Sequential Replacements in an Antibody Fv Against the Iron Donor Protein CyaY

The surface of the bacterial iron donor protein CyaY covered by this antibody was strongly acidic at one end and largely nonpolar at the other. The heavy chain sat over a loop rich in aspartate and glutamate. The light chain covered the end of a neighbouring helix and an exposed strand carrying leucine, methionine, threonine and proline. CyaY is the bacterial relative of frataxin, a protein associated with iron handling and iron-sulfur cluster assembly.

Target sequence: MPRGDFADDNAFRQQVATDLRSLLDQLDEVDADELDPMLTPGTLTIRFESGATYVLSQQTPTHELWLSAELQAWHFVHEDGAWVERDTGEPMTELLGTLISKRLGEPVHLQL

Starting binder, heavy chain and then light chain: VH: DVQLQESGPSLVKPSQTLSLTCSVTGDSVTNRIWSWIRKFPGNRLEYMGYVRKDGSTDYNPSLKSRISITRDTSKNQYYLDLNSVTTEDTATYYCANRKGRYWGQGTLVTVSA VL: DIVLTQSPATLSVTPGNSVSLSCRASQSIWLNLHWYQQKSHESPRLLIKYADRLMSGIPSRFRGRGRGTRFRLSINSVETEDFGMYFCQQRFSGHRTFGGGTKLEIK

Modelled complex:
């Protein structure tokens, strides 16, 4: 069984779909033209006008969300109702919000 | 509150340069990505291009040889220059931010001999 | 470039009746489609983002649906203030493009 809160792959996919859409909506509310999010199945892509791109994508075999950003990668598991980095326990929303805030030069707060 | 207003001539002769100004209030012209959009008499909208926060530009390929979008930070304005116009460039021209939240009122430019 | 095809070109309706407008993309854009309204003598106004998210202040009689290549904008019980042009727009890939528009007019 994959690590985390989900009993099966369908429960995982449903939570991912809900959470990625919530993040899209929150990012779209940020009044910054540089920030250009888009959503495809299981993948939130955050494009910046500087050319940088963050990709947050589902990994169904492991029940994880994987973030590629700033030439680094993070792997999140859903435990106790939250996405957390699988090795450090850092909340995904705090990590992602911090990365975006640094790029924009203004605070961005995300919550799920 | 961000407000945009287009200004410039309403009549331009063929082969001349169409030059428009967008005056921005409520935000600095360097804080956003600013675009030009036009609406043809048949109601078709065309995204012409934009200028980024760093001053670089991105133009519609169909216009790339004729278009220039620039800005003046001291006047808080950005500009459209469209060279070598023909009657097919007759349209209502709009300035807007890239996300399309803020729009000017539009200005009709007629290209006619 | 992604081509957006809107139909019908003109739609005549009596106030109080419901309508549905179509937009078709030349390739899949998933849910990355946006709708604008432009009333006579006004600038375009963003109505719906990401296929089905109404902008703040837009009446609930407007509804967006669709994904992939086929999208619809529905207006339940059209009001006289709803007449004007409706455009779809994509921001998914390449430069941003608009559909050809649908004119909603009184019957």
């Amino acid at each position: 069984m994959p690590r985390g809160d989900f009993a099966d792959d369908n429960a995982f996919r449903q939570q991912v779909a809900t959470d990625l859409r919530s993040l899209l909506d929150q990012l779209d509310e940020v009044d910054a033209d540089e920030l250009d999010p888009m959503l495809t199945p299981g993948t939130l892509t955050i494009r910046f006008e500087s050319g940088a791109t963050y990709v947050l994508s589902q990994q169904t075999p492991t029940h994880e969300l994987w973030l590629s950003a700033e030439l680094q990668a993070w792997h999140f598991v859903h435990e106790d109702g939250a996405w957390v980095e699988r090795d450090t326990g850092e909340p995904m929303t705090e990590l992602l919000g911090t990365l975006i805030s640094k790029r924009l030069g203004e605070p961005v707060h995300l919550q799920l | 509150d961000v407000q945009l207003q287009e200004s410039g001539p309403s009549l331009v002769k063929p082969s001349q340069t169409l030059s428009l100004t967008c005056s921005v209030t409520g935000d600095s012209v360097t804080n956003r990505i600013w675009s030009w959009i036009r609406k043809f008499p048949g109601n078709r909208l065309e995204y012409m291009g934009y200028v980024r926060k760093d001053g670089s530009t991105d133009y519609n390929p169909s216009l790339k040889s004729r278009i220039s979008i620039t800005r003046d930070t001291s006047k808080n304005q950005y500009y459209l220059d469209l060279n070598s116009v023909t009657t097919e460039d007759t349209a209502t021209y709009y300035c807007a931010n890239r996300k399309g939240r803020y729009w000017g009122q539009g200005t009709l430019v007629t290209v006619s001999a | 470039d992604i081509v957006l095809t809107q139909s019908p070109a003109t739609l005549s309706v009596t106030p109080g009746n419901s309508v549905s407008l179509s937009c078709r993309a030349s390739q899949s854009i998933w849910l990355n489609l946006h709708w604008y309204q432009q009333k006579s003598h006004e600038s375009p106004r963003l109505l719906i983002k990401y296929a089905d998210r109404l902008m703040s202040g837009i009446p609930s009689r407007f509804r967006g649906r669709g994904r992939g290549t086929r999208f619809r904008l529905s207006i339940n019980s059209v009001e006289t203030e709803d007449f004007g042009m409706y455009f779809c727009q994509q921001r998914f890939s390449g430069h941003r493009t608009f559909g050809g528009g649908t004119k909603l007019e009184i019957k």

Residues were numbered sequentially along each chain, not by an antibody scheme. Both the structures and the changes in binding were computed, the latter from a structure prediction model's judgement of each variant's interface; nothing was measured. Each mutant was compared with the reference, meaning the best design up to that point, and replaced it only when predicted to bind better.

In the starting complex, heavy-chain R32, K53, R98 and R101 formed salt bridges with target acids D31, E34, D36 and E49, while heavy-chain I33, N97 and K99 lay against target D33. On the light chain, Y50, D52 and R53 met the helix around target R21, D25 and D28, and W30, L31, N32 and F92 lined the strand from M38 to P41.

1. The first mutant carried the light-chain replacement R96->W, in the third CDR loop. The arginine had only a marginal contact with target D36. Bearing the R96->W substitution, the binder was predicted to bind the target with essentially unchanged strength. The tryptophan made an equally marginal contact with D36. Elsewhere, light-chain N32 gained packing on target M38, and heavy-chain K99 lost a hydrogen bond to the backbone of V30. A side chain that contributed little was probably cheap to exchange. The reference was retained.

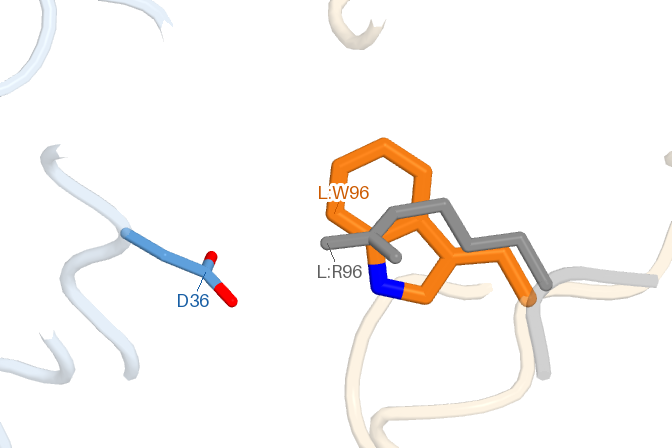
Close-up of light-chain R96->W beside target D36, with the old side chain in gray, the new one in orange and the target residue in blue. In every panel, a dashed line is a polar contact in that particular model; the text counts only contacts that most of the models share.

2. The second mutant carried light-chain N32->R, in the first CDR loop. The asparagine side chain had hydrogen-bonded to the backbone of target L39. The N32->R substitution was predicted to reduce affinity for the target by a large margin. The arginine could not be placed with confidence, so its contacts could not be read. A long, charged side chain was probably a poor substitute for a compact polar one here. The starting design remained the reference.

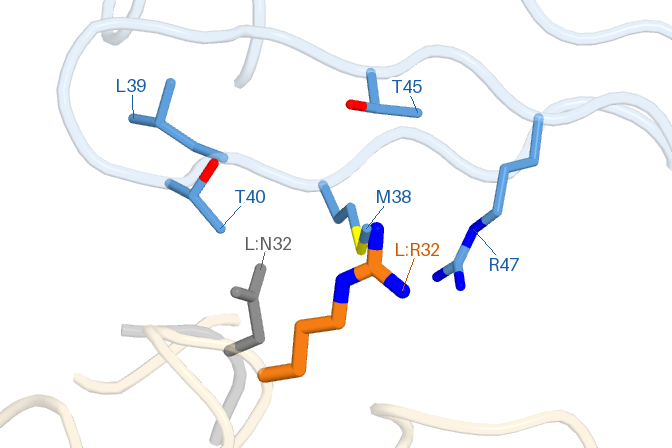
Close-up of light-chain N32->R, the variant laid onto the earlier design's pose, with target M38, L39, T40, T45 and R47.

3. Heavy-chain I33->F altered the first CDR loop, where the isoleucine packed on target D33, E34 and E49 and its backbone hydrogen-bonded to D33. I33->F, compared with the reference, was predicted to reduce affinity for the target. The phenylalanine kept all of these contacts, but its neighbours did not: heavy-chain R52 lost its packing on E49, and N97 lost both its hydrogen bond to D33 and its packing there. The larger ring may have crowded the residues around it. The replacement was not carried forward.

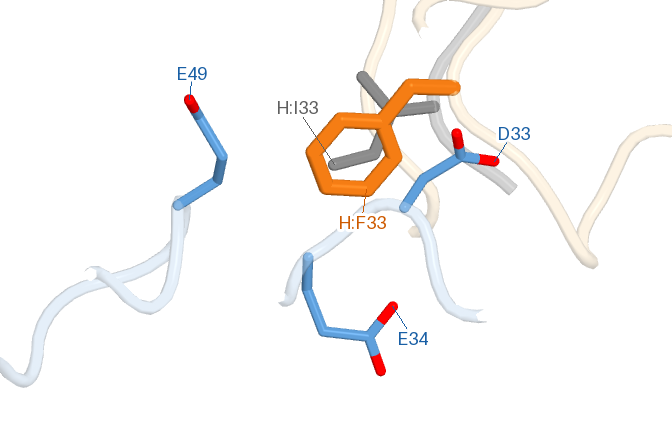
Close-up of heavy-chain I33->F with target D33, E34 and E49.

4. Light-chain W30->Y exchanged one aromatic residue for another in the first CDR loop. The tryptophan had packed on target T40 and P41. Of the two, the reference and the W30->Y variant, the better predicted binder of the target was neither. The tyrosine packed on T40 and P41 and also reached L39. The retained aromatic contact probably explains why so little changed. The reference kept its tryptophan.

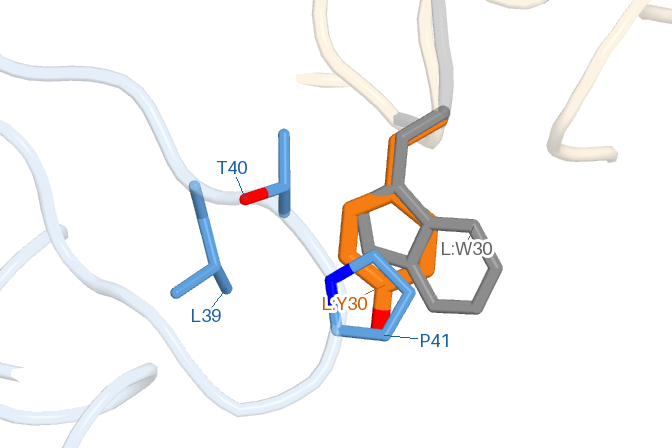
Close-up of light-chain W30->Y with target L39, T40 and P41.

5. Light-chain L31->Y affected the adjacent residue, whose side chain had packed on target L39. Bearing the L31->Y substitution, the binder was predicted to bind the target less strongly. The tyrosine still packed on L39, so the listed contacts did not account for the loss. Its greater bulk, or its polar hydroxyl group, may have suited the site less well. Leucine stayed in the reference.

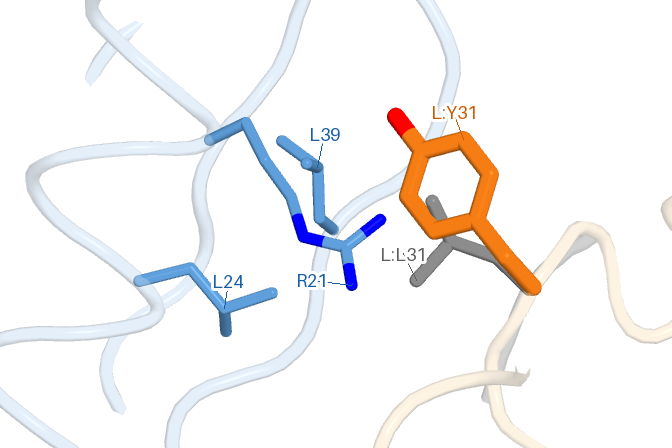
Close-up of light-chain L31->Y with target R21, L24 and L39.

6. Heavy-chain I33->K returned to the site where isoleucine packed on target D33, E34 and E49, with a backbone hydrogen bond to D33. The I33->K substitution was predicted to reduce affinity for the target severely. No reliable placement of the lysine emerged. A positive charge might have been expected to suit three acidic neighbours, but the result suggests that the nonpolar character of the side chain mattered more. The reference was unchanged.

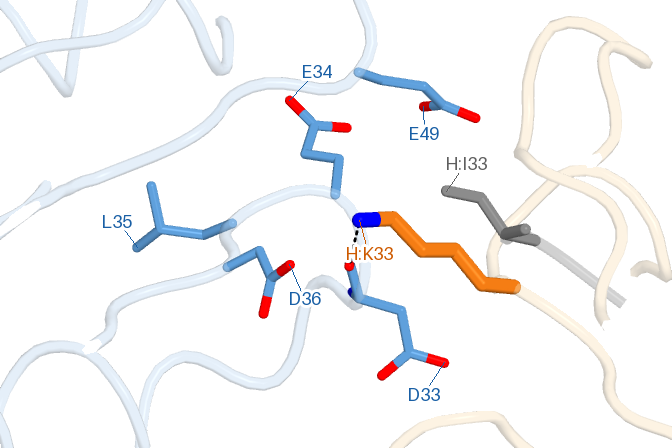
Close-up of heavy-chain I33->K with target D33, E34, L35, D36 and E49.

7. This mutant combined heavy-chain R32->H with light-chain Y50->W and R91->D. Heavy-chain R32 had formed a salt bridge with target D31. Light-chain Y50 had packed on L24 and D28, with hydrogen bonds from its backbone to R21 and from its side chain to the backbone of P37, and the backbone of R91 had bonded to R47. The triple replacement, compared with the reference, was predicted to reduce affinity for the target greatly. None of the three new residues was positioned confidently. The loss therefore belonged to the combination and could not be assigned to any one member. All three changes were dropped.

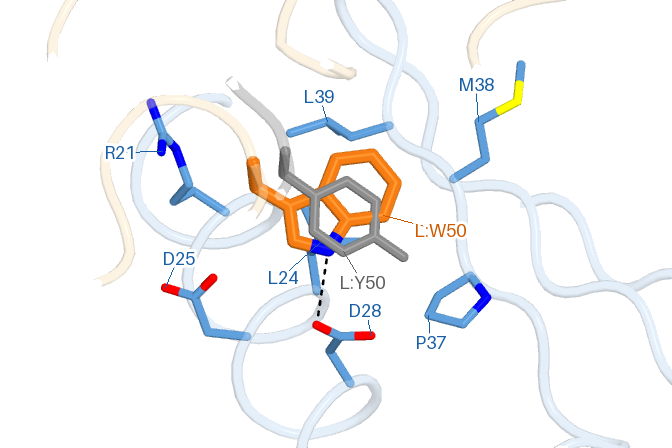
Close-up of light-chain Y50->W with target R21, L24, D25, D28, P37, M38 and L39.

8. Light-chain Y50->T changed the same tyrosine alone, with its packing on target L24 and D28 and its bonds to R21 and the backbone of P37. Of the two, the reference and the Y50->T variant, the better predicted binder of the target was the reference. The threonine kept the backbone bond to R21, added another hydrogen bond to R21 and still packed on L24. It lost the contacts with D28 and P37, and nearby light-chain K49 lost its salt bridge with D28. New hydrogen bonds from heavy-chain R98 and R101 did not offset this. The smaller side chain probably left part of the site unfilled.

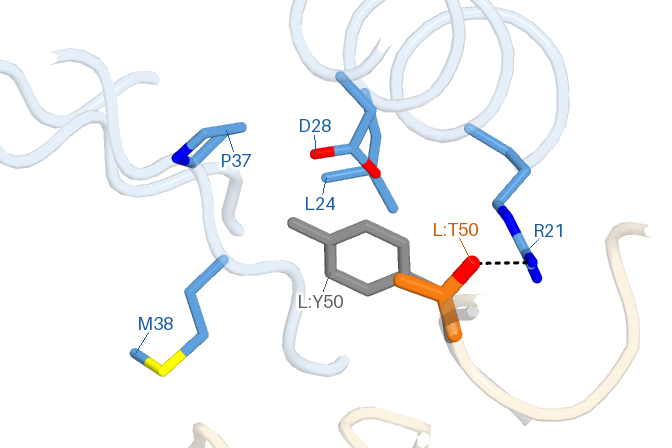
Close-up of light-chain Y50->T with target R21, L24, D28, P37 and M38.

9. Light-chain L31->A shortened the side chain that had packed on target L39. Bearing the L31->A substitution, the binder was predicted to bind the target less strongly. The alanine made no lasting contact with the target. Loss of nonpolar surface against L39 is the likely reason. Leucine was kept.

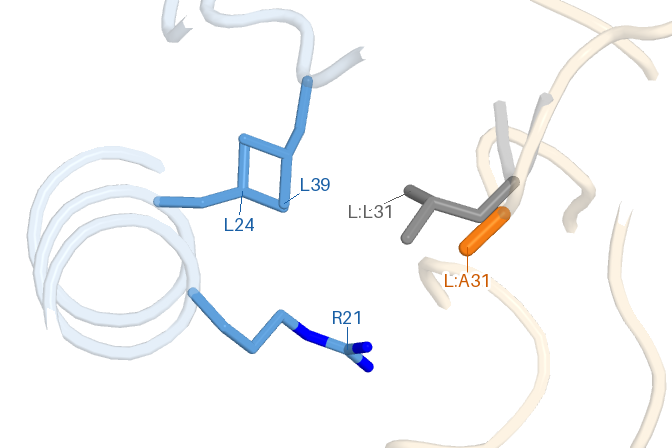
Close-up of light-chain L31->A with target R21, L24 and L39.

10. Light-chain W30->K put a flexible, charged side chain where tryptophan had packed on target T40 and P41. The W30->K substitution was predicted to reduce affinity for the target by a wide margin. The lysine's position was too uncertain to interpret. It offers no aromatic surface to T40 and P41, which probably contributed to the loss. The tryptophan remained.

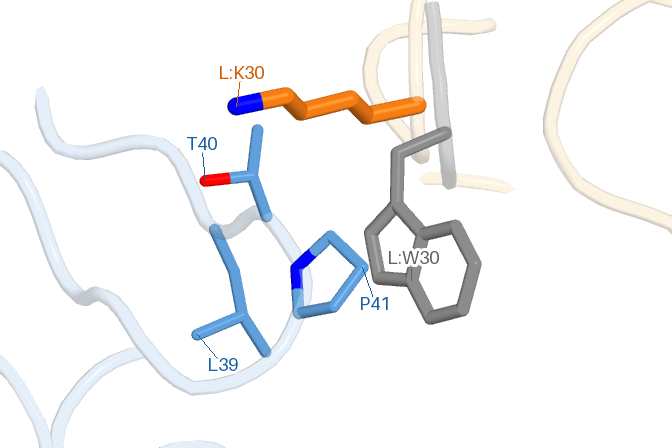
Close-up of light-chain W30->K, the variant laid onto the earlier design's pose, with target L39, T40 and P41.

11. Three replacements were joined here: heavy-chain I33->F and K99->N, and light-chain F92->L. Heavy-chain I33 had its contacts with target D33, E34 and E49. The K99 side chain had bonded to the backbone of V30, A32 and L35, while its backbone bonded to D33. Light-chain F92 had packed on M38 and T40, with a backbone bond to R47. The combination, compared with the reference, was predicted to reduce affinity for the target strongly. The phenylalanine kept its contacts, but N99 retained only the backbone bond to D33, and L92 only the one to R47. Since I33->F alone had caused a smaller loss, the other two replacements probably added to it, though their shares could not be separated. None was retained.

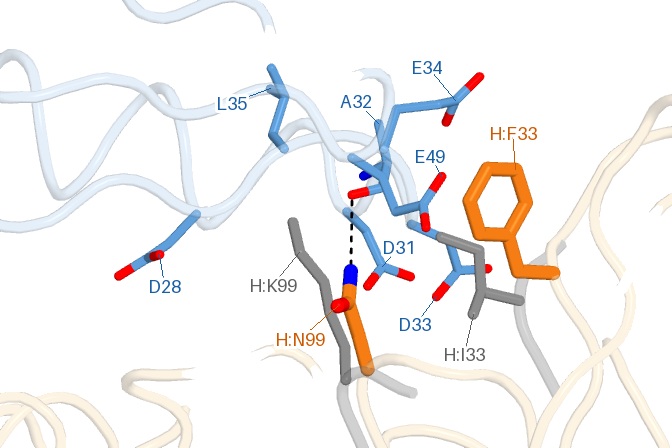
Close-up of heavy-chain K99->N and I33->F with target D28, D31, A32, D33, E34, L35 and E49.

12. Light-chain W30->F tested a smaller aromatic ring at the position packed on target T40 and P41. Of the two, the reference and the W30->F variant, the better predicted binder of the target was neither. The phenylalanine packed on T40, P41 and L39, and light-chain L31 gained packing on R21. As with tyrosine, an aromatic ring was probably sufficient at this site. The tryptophan stayed in the reference.

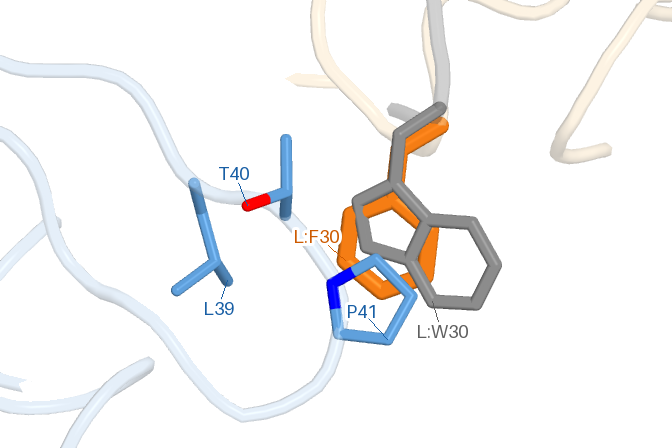
Close-up of light-chain W30->F with target L39, T40 and P41.

13. Heavy-chain I33->L exchanged one branched nonpolar side chain for another of equal size, against target D33, E34 and E49. Bearing the I33->L substitution, the binder was predicted to bind the target more strongly. The leucine preserved every contact of the isoleucine. Around it, heavy-chain R32 gained a salt bridge with D33, while K99 lost its backbone bond to D33 and R101 its salt bridge with D31. This mixed exchange did not clearly explain the gain; a better fit of the leucine shape is only a possibility. Heavy-chain L33 was carried forward in the new reference.

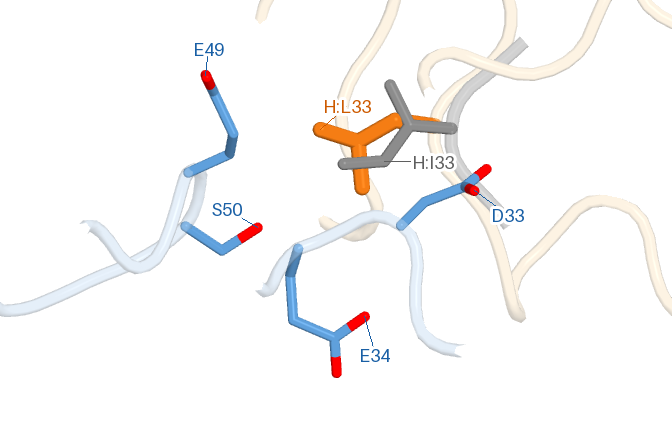
Close-up of heavy-chain I33->L with target D33, E34, E49 and S50.

14. Heavy-chain K53->N altered the second CDR loop, where the lysine had formed a salt bridge with target E34. The K53->N substitution was predicted to reduce affinity for the target. The asparagine was left with only a slight contact with E34, and heavy-chain L33 lost its packing on that residue. Heavy-chain K99 exchanged its bonds to the backbone of D28 and V30 for bonds to A32 and L35. Loss of the charge pairing with E34 probably accounted for much of the decline. The reference kept K53.

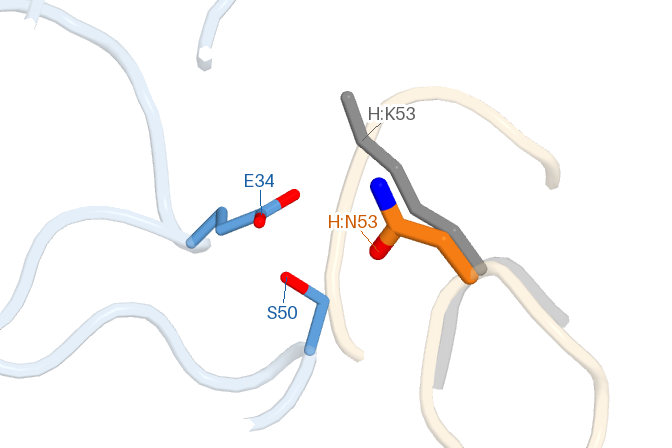
Close-up of heavy-chain K53->N with target E34 and S50.

15. Light-chain Y50->S removed the tyrosine ring that packed on target L24 and D28, along with the side-chain bond to the backbone of P37. Y50->S, compared with the reference, was predicted to reduce affinity for the target drastically. The serine kept the backbone bond to R21 and formed a hydrogen bond to D28, but no longer packed on L24. Heavy-chain R32 also lost its salt bridge with D33, although K99 and Y102 gained hydrogen bonds. The small polar side chain probably could not replace the tyrosine's broad contact. Y50 was retained.

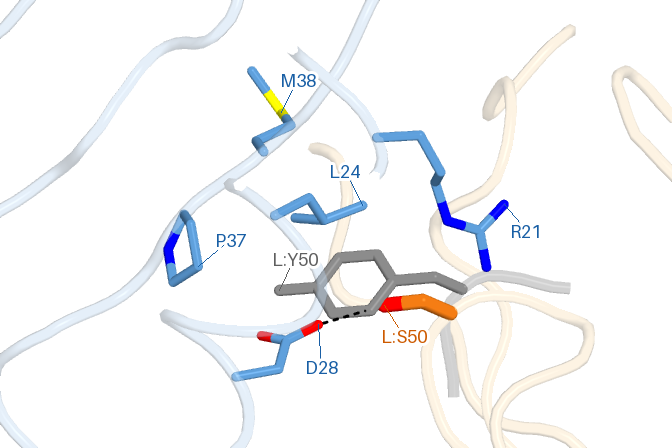
Close-up of light-chain Y50->S with target R21, L24, D28, P37 and M38.

16. Light-chain L31->I moved the branch point of a side chain that, in the current reference, packed on target R21 and L39. Of the two, the reference and the L31->I variant, the better predicted binder of the target was the variant. The isoleucine packed on the same two residues. Light-chain N32 gained packing on M38, while heavy-chain R32 lost its salt bridge with D33. The nonpolar contact was preserved, but the contacts alone did not show why isoleucine was favored over leucine. Light-chain I31 joined heavy-chain L33 in the reference.

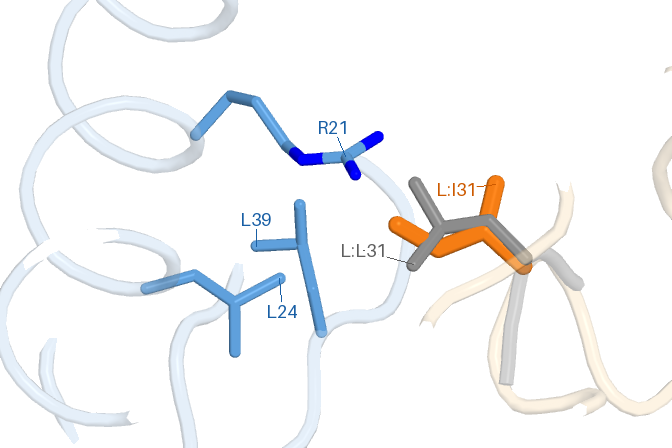
Close-up of light-chain L31->I with target R21, L24 and L39.

17. This mutant combined heavy-chain R32->K and L33->P with light-chain R53->L. Heavy-chain R32 had paired with target D31 and packed on D33, and L33 had contacted D33, E34 and E49. Light-chain R53 had packed on R21 and D25 and formed a salt bridge with D25, despite lying close to the like charge of R21. Bearing the three substitutions, the binder was predicted to bind the target far less strongly. None of the new side chains was placed reliably. Proline's rigidity and the lost charge of R53 were both plausible contributors, but the combination did not separate them. The reference was unchanged.

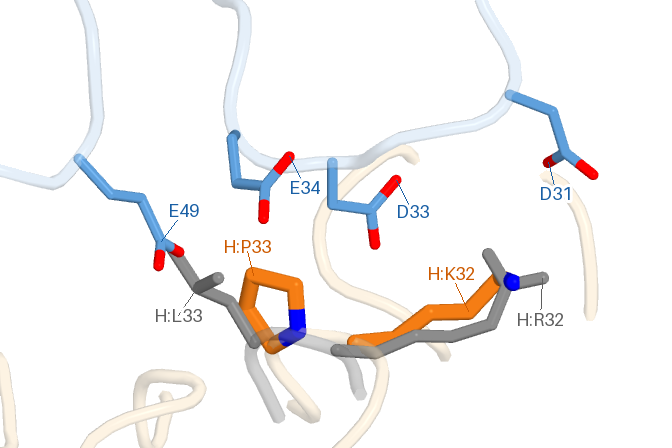
Close-up of heavy-chain L33->P and R32->K with target D31, D33, E34 and E49.

18. Three light-chain replacements were made together: W30->F, R91->A and G94->L. W30 had packed on target T40 and P41, the backbone of R91 had bonded to R47, and G94 had no lasting contact. The triple substitution was predicted to enhance affinity for the target. F30 packed on L39, T40 and P41, A91 kept the backbone bond to R47, and L94 gained packing on R47. Heavy-chain K99 again exchanged bonds to D28 and V30 for bonds to A32 and L35, and R101 regained its salt bridge with D31. W30->F had been neutral alone in the starting design, so the gain may have come largely from the other two replacements or from the combination; no mutant isolated them. All three were carried forward.

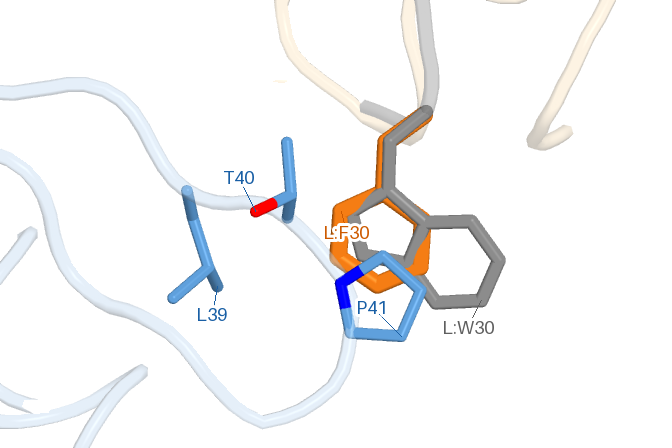
Close-up of light-chain W30->F with target L39, T40 and P41.

The best design overall was therefore this last mutant, which combined heavy-chain L33 with light-chain F30, I31, A91 and L94. It was predicted to bind far more strongly than the starting antibody.

Final binder, heavy chain and then light chain: VH: DVQLQESGPSLVKPSQTLSLTCSVTGDSVTNRLWSWIRKFPGNRLEYMGYVRKDGSTDYNPSLKSRISITRDTSKNQYYLDLNSVTTEDTATYYCANRKGRYWGQGTLVTVSA VL: DIVLTQSPATLSVTPGNSVSLSCRASQSIFINLHWYQQKSHESPRLLIKYADRLMSGIPSRFRGRGRGTRFRLSINSVETEDFGMYFCQQAFSLHRTFGGGTKLEIK

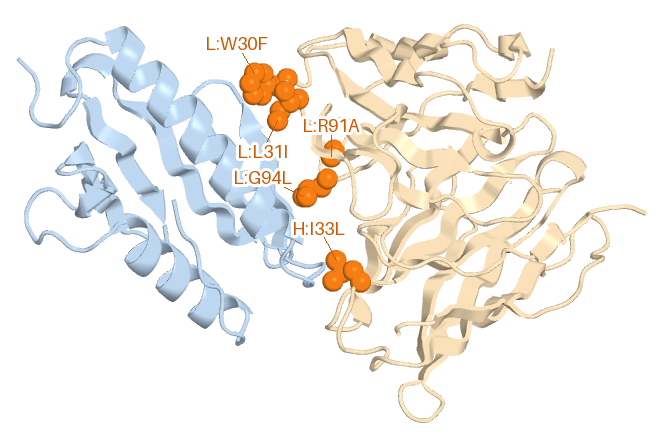
The whole final complex, with the target in pale blue, the binder in pale orange and the side chains that differ from the start as orange spheres.

Taken together, the predictions favored a binder that met the acidic loop of CyaY with positive charge and its strand with nonpolar and aromatic surface. On the heavy chain, K53 was best kept as a partner for target E34. Arginines at positions 32, 98 and 101 appeared to serve D31 and D36 in the same way, although 98 and 101 were never varied and 32 was changed only in combinations. Position 33 favored leucine, with isoleucine acceptable, phenylalanine worse and lysine much worse, so acidic neighbours did not by themselves justify a charged residue.

On the light chain, position 50 favored tyrosine, whose ring and hydrogen bonds neither threonine nor serine replaced. Position 30 accepted any of the three aromatic residues but not lysine. Position 31 favored a mid-sized, branched nonpolar side chain, isoleucine over leucine, with alanine and tyrosine both poorer. Asparagine at position 32 was best left in place of arginine. Near target R47, alanine at position 91 and leucine at position 94 looked promising, but only as part of a combination. The changes to avoid were small polar residues at position 50, long charged ones at light-chain positions 30 and 32 or heavy-chain position 33, and the loss of a positive charge facing the acidic loop.